The target was a PTS EIIB type-3 domain-containing protein from Erysipelotrichales.

Target sequence: MLRMVICCGGGMSSSVISVQIKKAIEDKGWEDEISVAFMPLLFLVKHQEEFDIAMLCPHTMHHAQEMARKNEIQLPMYVIPARLYGSMNLEYLREDAEDILKIYAETKENPLHFPGEKFLEVKRNTSHRRWIKKHPQAVQD

Starting binder sequence: NEELRMLFESDFEEDFYMFFKTMEDIADELGLSEEQEEKFDNKVNKFLKLMLKHYGKVLKMIDELQ

All structures and all effects of sequence changes were computationally predicted, not measured.

## Candidate 1: Phe12Arg, Glu13Leu, Leu52Tyr

Binder residues Phe12 and Glu13 (first helix) and Leu52 (second helix) all touched target His59. Glu13 also hydrogen-bonded to that histidine and to the backbone of the target's Gly9–Gly11 loop, while Leu52 reached target Leu120. The variant was predicted to bind far worse than the starting design and had no reliable pose. Leucine cannot make glutamate's side-chain hydrogen bonds, a plausible but unisolated cause. The starting design remained the reference, the best design so far, on which each candidate was built.

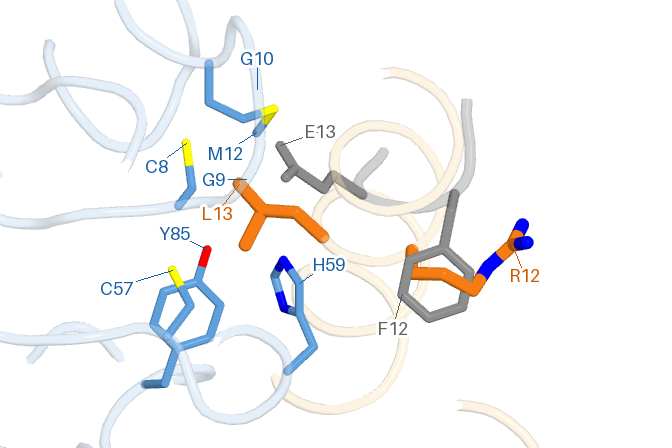
Glu13Leu and Phe12Arg near target Gly9, Gly10 and His59, with old side chains gray, new ones orange and target residues blue. These views use one predicted model apiece and draw its polar contacts as dashes; only those that persist from model to model count as bonds in the text.

## Candidate 2: Glu9Asp, Glu24His, Glu37Asp

Binder Glu9 grazed the target's glycine loop. Glu24 and Glu37, on opposite helices, formed salt bridges with target Arg83, and Glu24 also touched target Gly86 and Ser87. Together, the substitutions destabilized the modelled complex. Asp9 stayed marginal and Asp37 kept its salt bridge, but His24 lost Arg83, making it the likeliest contributor.

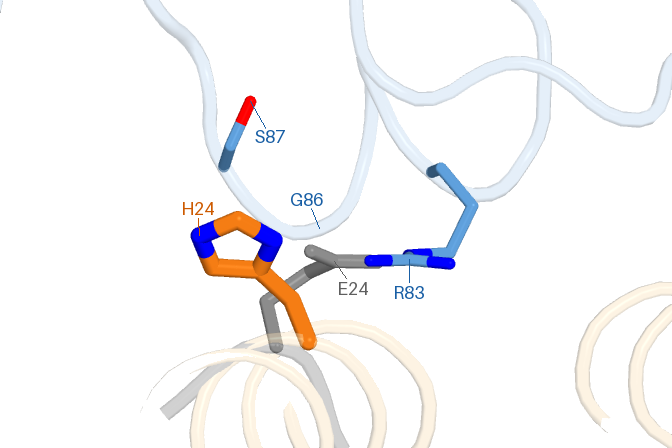
Glu24His beside target Arg83, Gly86 and Ser87.

## Candidate 3: Phe16Val, Glu37Asp, Tyr55Met

Binder Phe16 lay against target Pro58, His59 and Tyr85, Glu37 paired with target Arg83, and Tyr55 rested on His59. For predicted binding, the combination was highly detrimental. No dependable pose emerged. Valine may be too small to fill the space between the target's rings, although the three effects could not be separated.

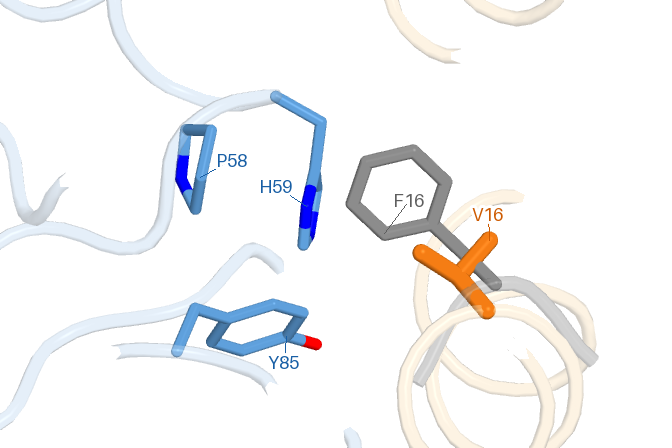
Phe16Val with target Pro58, His59 and Tyr85.

## Candidate 4: Tyr17Phe

Tyr17, in the binder's first helix, contacted target Ile17 and Tyr85. Judged against the reference, removing its hydroxyl diminished predicted binding. Phe17 kept both partners, but the second helix lost contacts with target Arg83, Glu121 and Lys123. The hydroxyl may help seat the binder, though the local contacts did not show how.

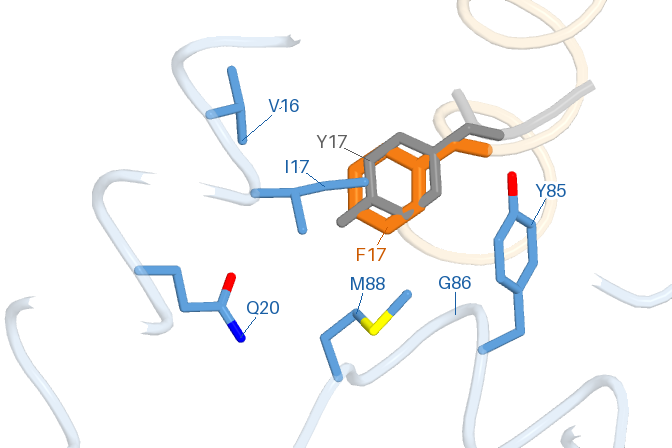
Tyr17Phe among target Ile17, Gln20 and Tyr85.

## Candidate 5: Glu24Asn, Asn45Met, Leu48Arg

Binder Glu24 paired with target Arg83. In the second helix, Asn45 touched target Glu121 and hydrogen-bonded to the Val122 backbone, and Leu48 sat against target Pro58 and Leu120. This variant was expected to bind much worse, and its placement was uncertain. It removed an acid and a hydrogen-bonding amide and put a charge on a nonpolar patch, any of which could have been costly.

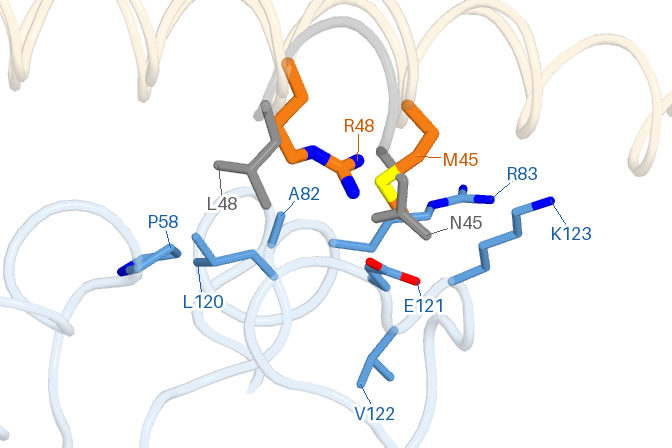
Asn45Met and Leu48Arg near target Pro58, Leu120, Glu121 and Val122.

## Candidate 6: Lys21His, Glu34Gln, Val44Asp

Binder Lys21 brushed target Gly86, Glu34 had no consistent partner, and Val44 lay against target Arg83. The substitutions strongly destabilized the predicted complex, leaving no trustworthy pose. Val44Asp changed the only firm contact of the three, and a partly buried carboxylate might be unfavorable even near arginine, but it was not tested alone.

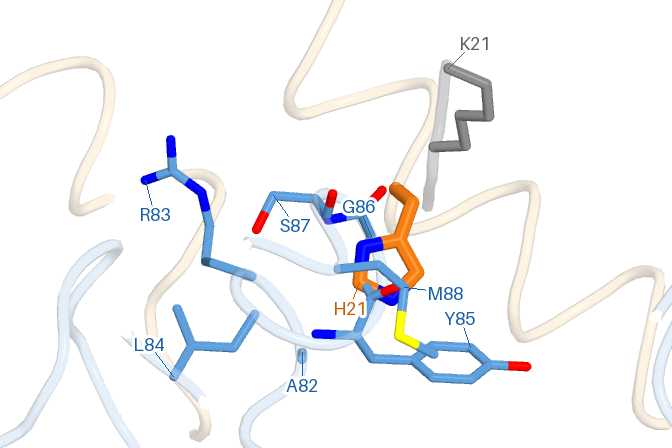
Lys21His near target Tyr85, Gly86 and Ser87, with the variant laid onto the earlier design's pose.

## Candidate 7: Asn45Lys

Binder Asn45 touched target Glu121 and hydrogen-bonded to the backbone of target Val122. For computed binding, lysine was severely detrimental, and the binder could not be placed with confidence. Despite the nearby glutamate, the site probably needs a short amide that fits the backbone, consistent with the result for the candidate containing Met45.

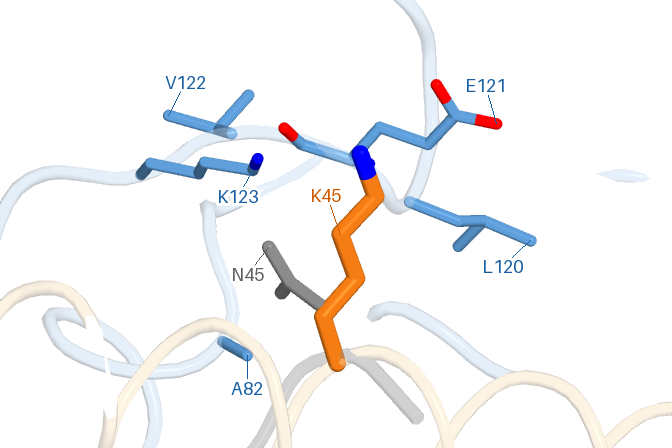
Asn45Lys near target Glu121, Val122 and Lys123, with the variant laid onto the earlier design's pose.

## Candidate 8: Glu24Gln

Binder Glu24 combined a salt bridge to target Arg83 with contacts to target Gly86 and Ser87. Relative to the reference, glutamine conferred weaker predicted binding. Gln24 still reached Gly86 and Ser87, but a hydrogen bond to Arg83 replaced the salt bridge. Since the two side chains have nearly the same shape, the charge probably mattered.

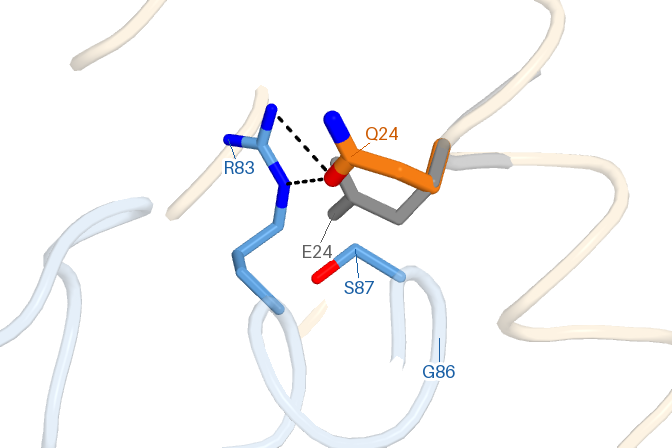
Glu24Gln with target Arg83, Gly86 and Ser87.

## Candidate 9: Leu52Ile

Leu52, in the binder's second helix, contacted target His59 and Leu120. The isoleucine variant was predicted to bind better. Ile52 retained both partners and added target Pro58, suggesting that branching closer to the backbone fitted this surface more closely. This candidate became the reference.

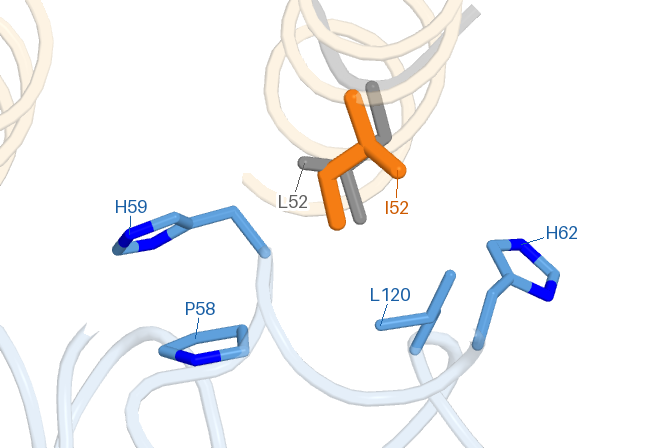
Leu52Ile among target Pro58, His59 and Leu120.

## Candidate 10: Phe20Leu

Binder Phe20, in the first helix, lay against target Ala82 and Tyr85. Leucine greatly destabilized the modelled complex. Leu20 reached only Tyr85, and binder Glu24, Phe40 and Val44 no longer nestled against target Arg83. The larger ring probably both covered Ala82 and supported the residues around the arginine.

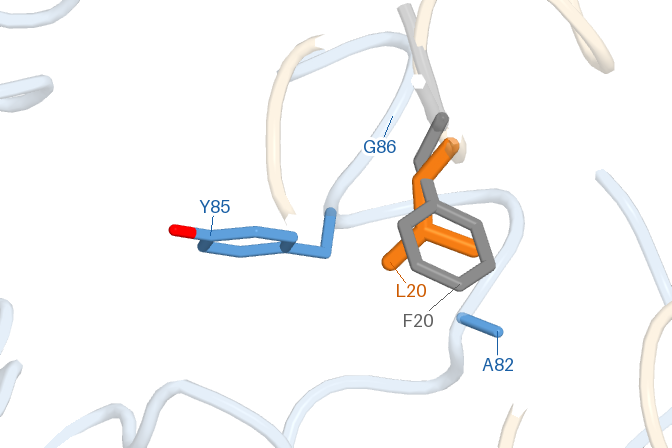
Phe20Leu beside target Ala82, Tyr85 and Gly86.

## Candidate 11: Glu24Asp

In the reference, binder Glu24 spanned target Arg83, Gly86 and Ser87. For predicted binding, shortening it to aspartate was detrimental. Asp24 kept the salt bridge and the Ser87 contact but lost Gly86 and its close packing with Arg83, which binder Val44 also lost. Together with Glu24Gln, this suggested that the position needs both length and charge.

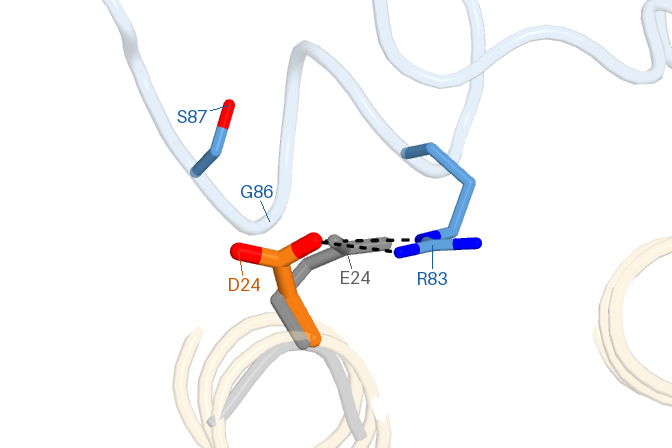
Glu24Asp near target Arg83, Gly86 and Ser87.

## Candidate 12: Ser10Lys, Tyr17Phe, Phe20Ile

Along the binder's first helix, Ser10 grazed target Met12, Tyr17 now touched target Ser13, Ile17, Tyr85 and Gly86, and Phe20 covered target Ala82 and Tyr85. Against the reference, the set sharply diminished computed binding. Lys10 found no stable partner, Phe17 exchanged Ser13 for Met12, and Ile20 added Gly86. However, binder Glu24 lost target Gly86 and Ser87, and Phe40 lost target Arg83. As with leucine, a smaller residue at position 20 may have unsettled its neighbors, with Tyr17Phe possibly adding to the cost.

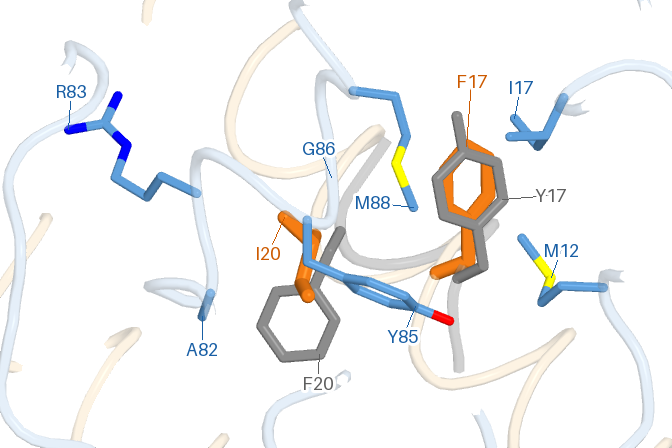
Tyr17Phe and Phe20Ile with target Met12, Ile17, Ala82 and Tyr85.

## Candidate 13: Asp41Tyr

Asp41, in the binder's second helix, formed a salt bridge with target Arg83 and touched target Lys123. The tyrosine variant was expected to bind far worse. Tyr41 leaned on Arg83 without the salt bridge or the lysine contact, and binder Phe20 and Glu24 also lost contacts. A small acid probably suits this spot between two basic residues better than a bulky neutral ring.

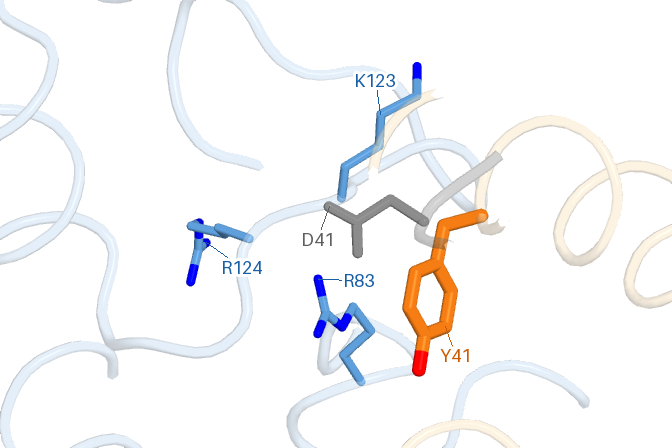
Asp41Tyr near target Arg83, Lys123 and Arg124.

## Candidate 14: Tyr17Phe, Glu37Lys, Asp41Asn

Binder Tyr17 contacted the surface around target Ile17 and Tyr85, while Glu37 and Asp41 both paired with target Arg83. The combination heavily destabilized the predicted complex, and no reliable pose was found. Reversing one charge and neutralizing another probably undermined recognition of the arginine, although Tyr17Phe had also been unfavorable alone.

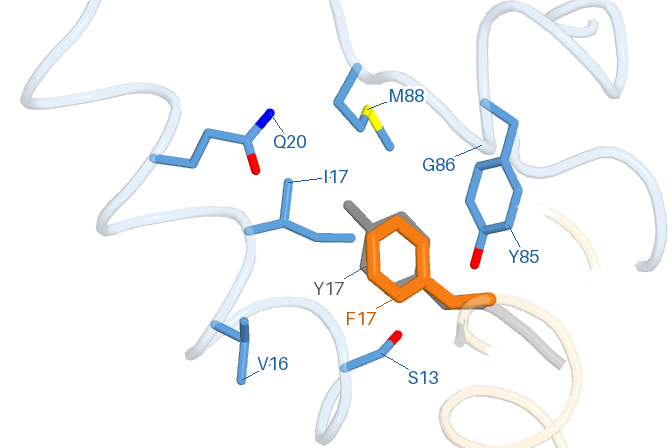
Tyr17Phe near target Ser13, Ile17, Tyr85 and Gly86.

## Candidate 15: Tyr17Ile

Binder Tyr17 extended across target Ser13, Ile17, Tyr85 and Gly86. For modelled binding, isoleucine was strongly detrimental. It retained only the target's Ile17 and Tyr85. Binder Leu48 gained target Ala82, but Glu13 lost its hydrogen bond to target His59, and Phe16 lost contact with that histidine. Isoleucine cost more than phenylalanine had, suggesting that the ring helps position the first helix.

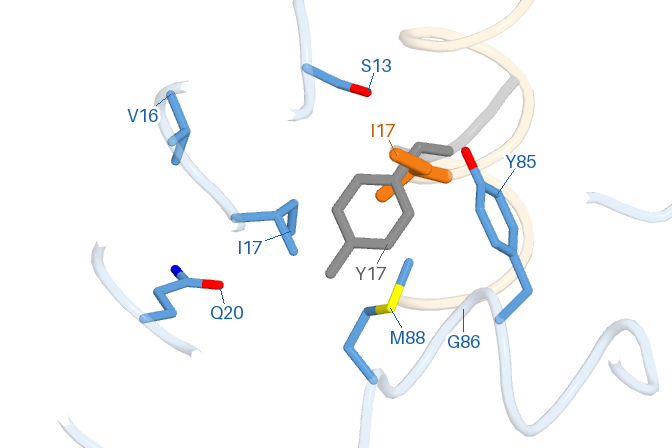
Tyr17Ile with target Ser13, Ile17, Tyr85 and Gly86.

## Candidate 16: Leu48Met

Binder Leu48, in the second helix, touched target Pro58 and Leu120. Judged against the reference, methionine improved predicted binding. Met48 kept Pro58 and traded Leu120 for target Ala82, while binder Phe16 lost Pro58 and Phe20 lost Ala82. A flexible nonpolar chain may have fitted the patch better, but the contacts alone did not explain the gain. The new reference carried Met48 and Ile52.

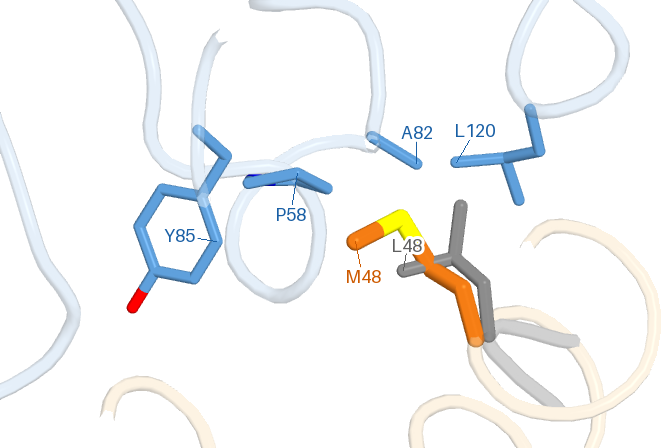
Leu48Met among target Pro58, Ala82, Tyr85 and Leu120.

## Candidate 17: Glu13Asp, Glu14His, Gly56Tyr

Binder Glu13 hydrogen-bonded to the target's glycine loop and His59, Glu14 only skimmed target Ser13, and Gly56, in the second helix, had no regular contact. The variant was predicted to bind better. Asp13 kept hydrogen bonds to target Gly9, Gly10 and His59, lost the one to Gly11, and touched Met12, while His14 had no lasting partner. Tyr56 hydrogen-bonded to the His59 backbone and lay against target His62 and His63, and binder Phe16 regained target Pro58. The added tyrosine surface was a plausible source of the gain, but no variant isolated it. All three substitutions entered the reference.

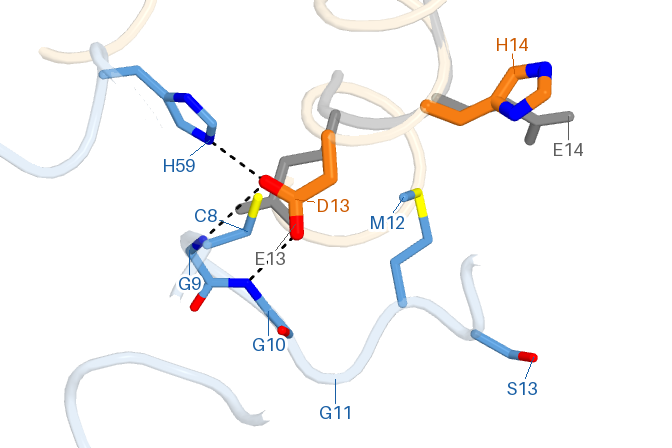
Glu13Asp and Glu14His near target Gly9, Gly10, Met12, Ser13 and His59.

## Candidate 18: Tyr55Lys

Tyr55, in the binder's second helix, rested against target His59. Lysine destabilized the computed complex. Lys55 hydrogen-bonded to His59 instead, while binder Tyr56 lost target His63 and Glu9 lost target Gly9. An exposed hydrogen bond probably did not compensate for the lost ring contact.

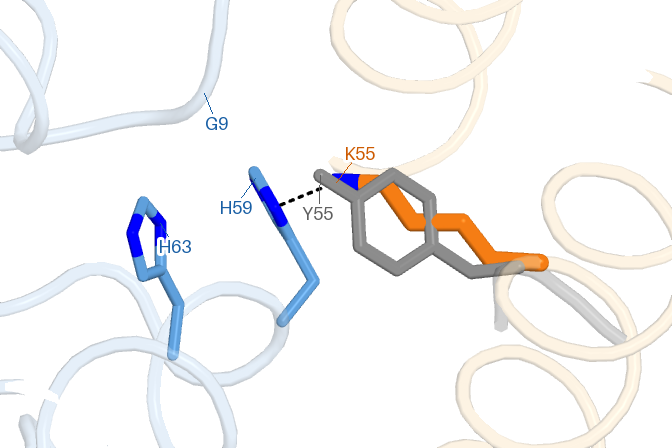
Tyr55Lys with target Gly9, His59 and His63.

## Best design and target requirements

Candidate 17 was the best design overall, carrying Glu13Asp, Glu14His, Leu48Met, Leu52Ile and Gly56Tyr. It was predicted to bind far better than the starting design, with a confidently modelled interface.

Final binder sequence: NEELRMLFESDFDHDFYMFFKTMEDIADELGLSEEQEEKFDNKVNKFMKLMIKHYYKVLKMIDELQ

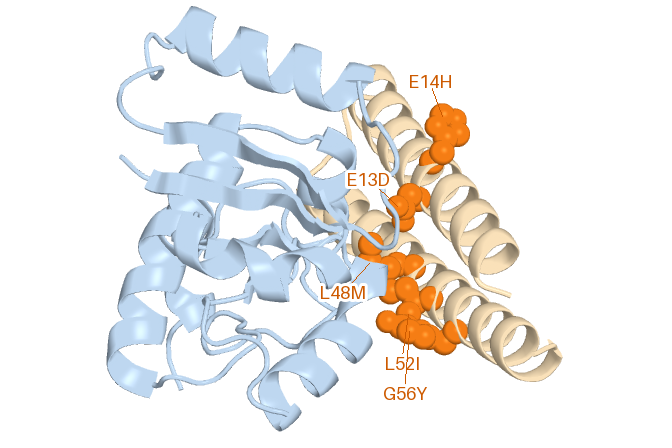
The final complex, with the target pale blue, the binder pale orange and side chains that differ from the start as orange spheres.

Around target Arg83, the predictions favored acids at binder positions 24, 37 and 41, with glutamate specifically at 24. They also favored Tyr17 and Phe20 against target Tyr85, and Asn45 at the backbone of target Val122. Near target Pro58, methionine at 48 and isoleucine at 52 were each preferred to leucine, and target His59 was better served by tyrosine than lysine at 55.

Evidence from combined substitutions was less direct. It supported an acid at binder position 13 facing the target's glycine loop, rings at 12 and 16 against His59, valine at 44, and tyrosine at 56 reaching target His62 and His63.

The predictions argued against removing negative charge around Arg83, shrinking the first helix's aromatic residues, lengthening the side chain at 45, or introducing charge at the binder's nonpolar contacts. They favored keeping the polar anchors while refining the nonpolar fit around Pro58 and His59.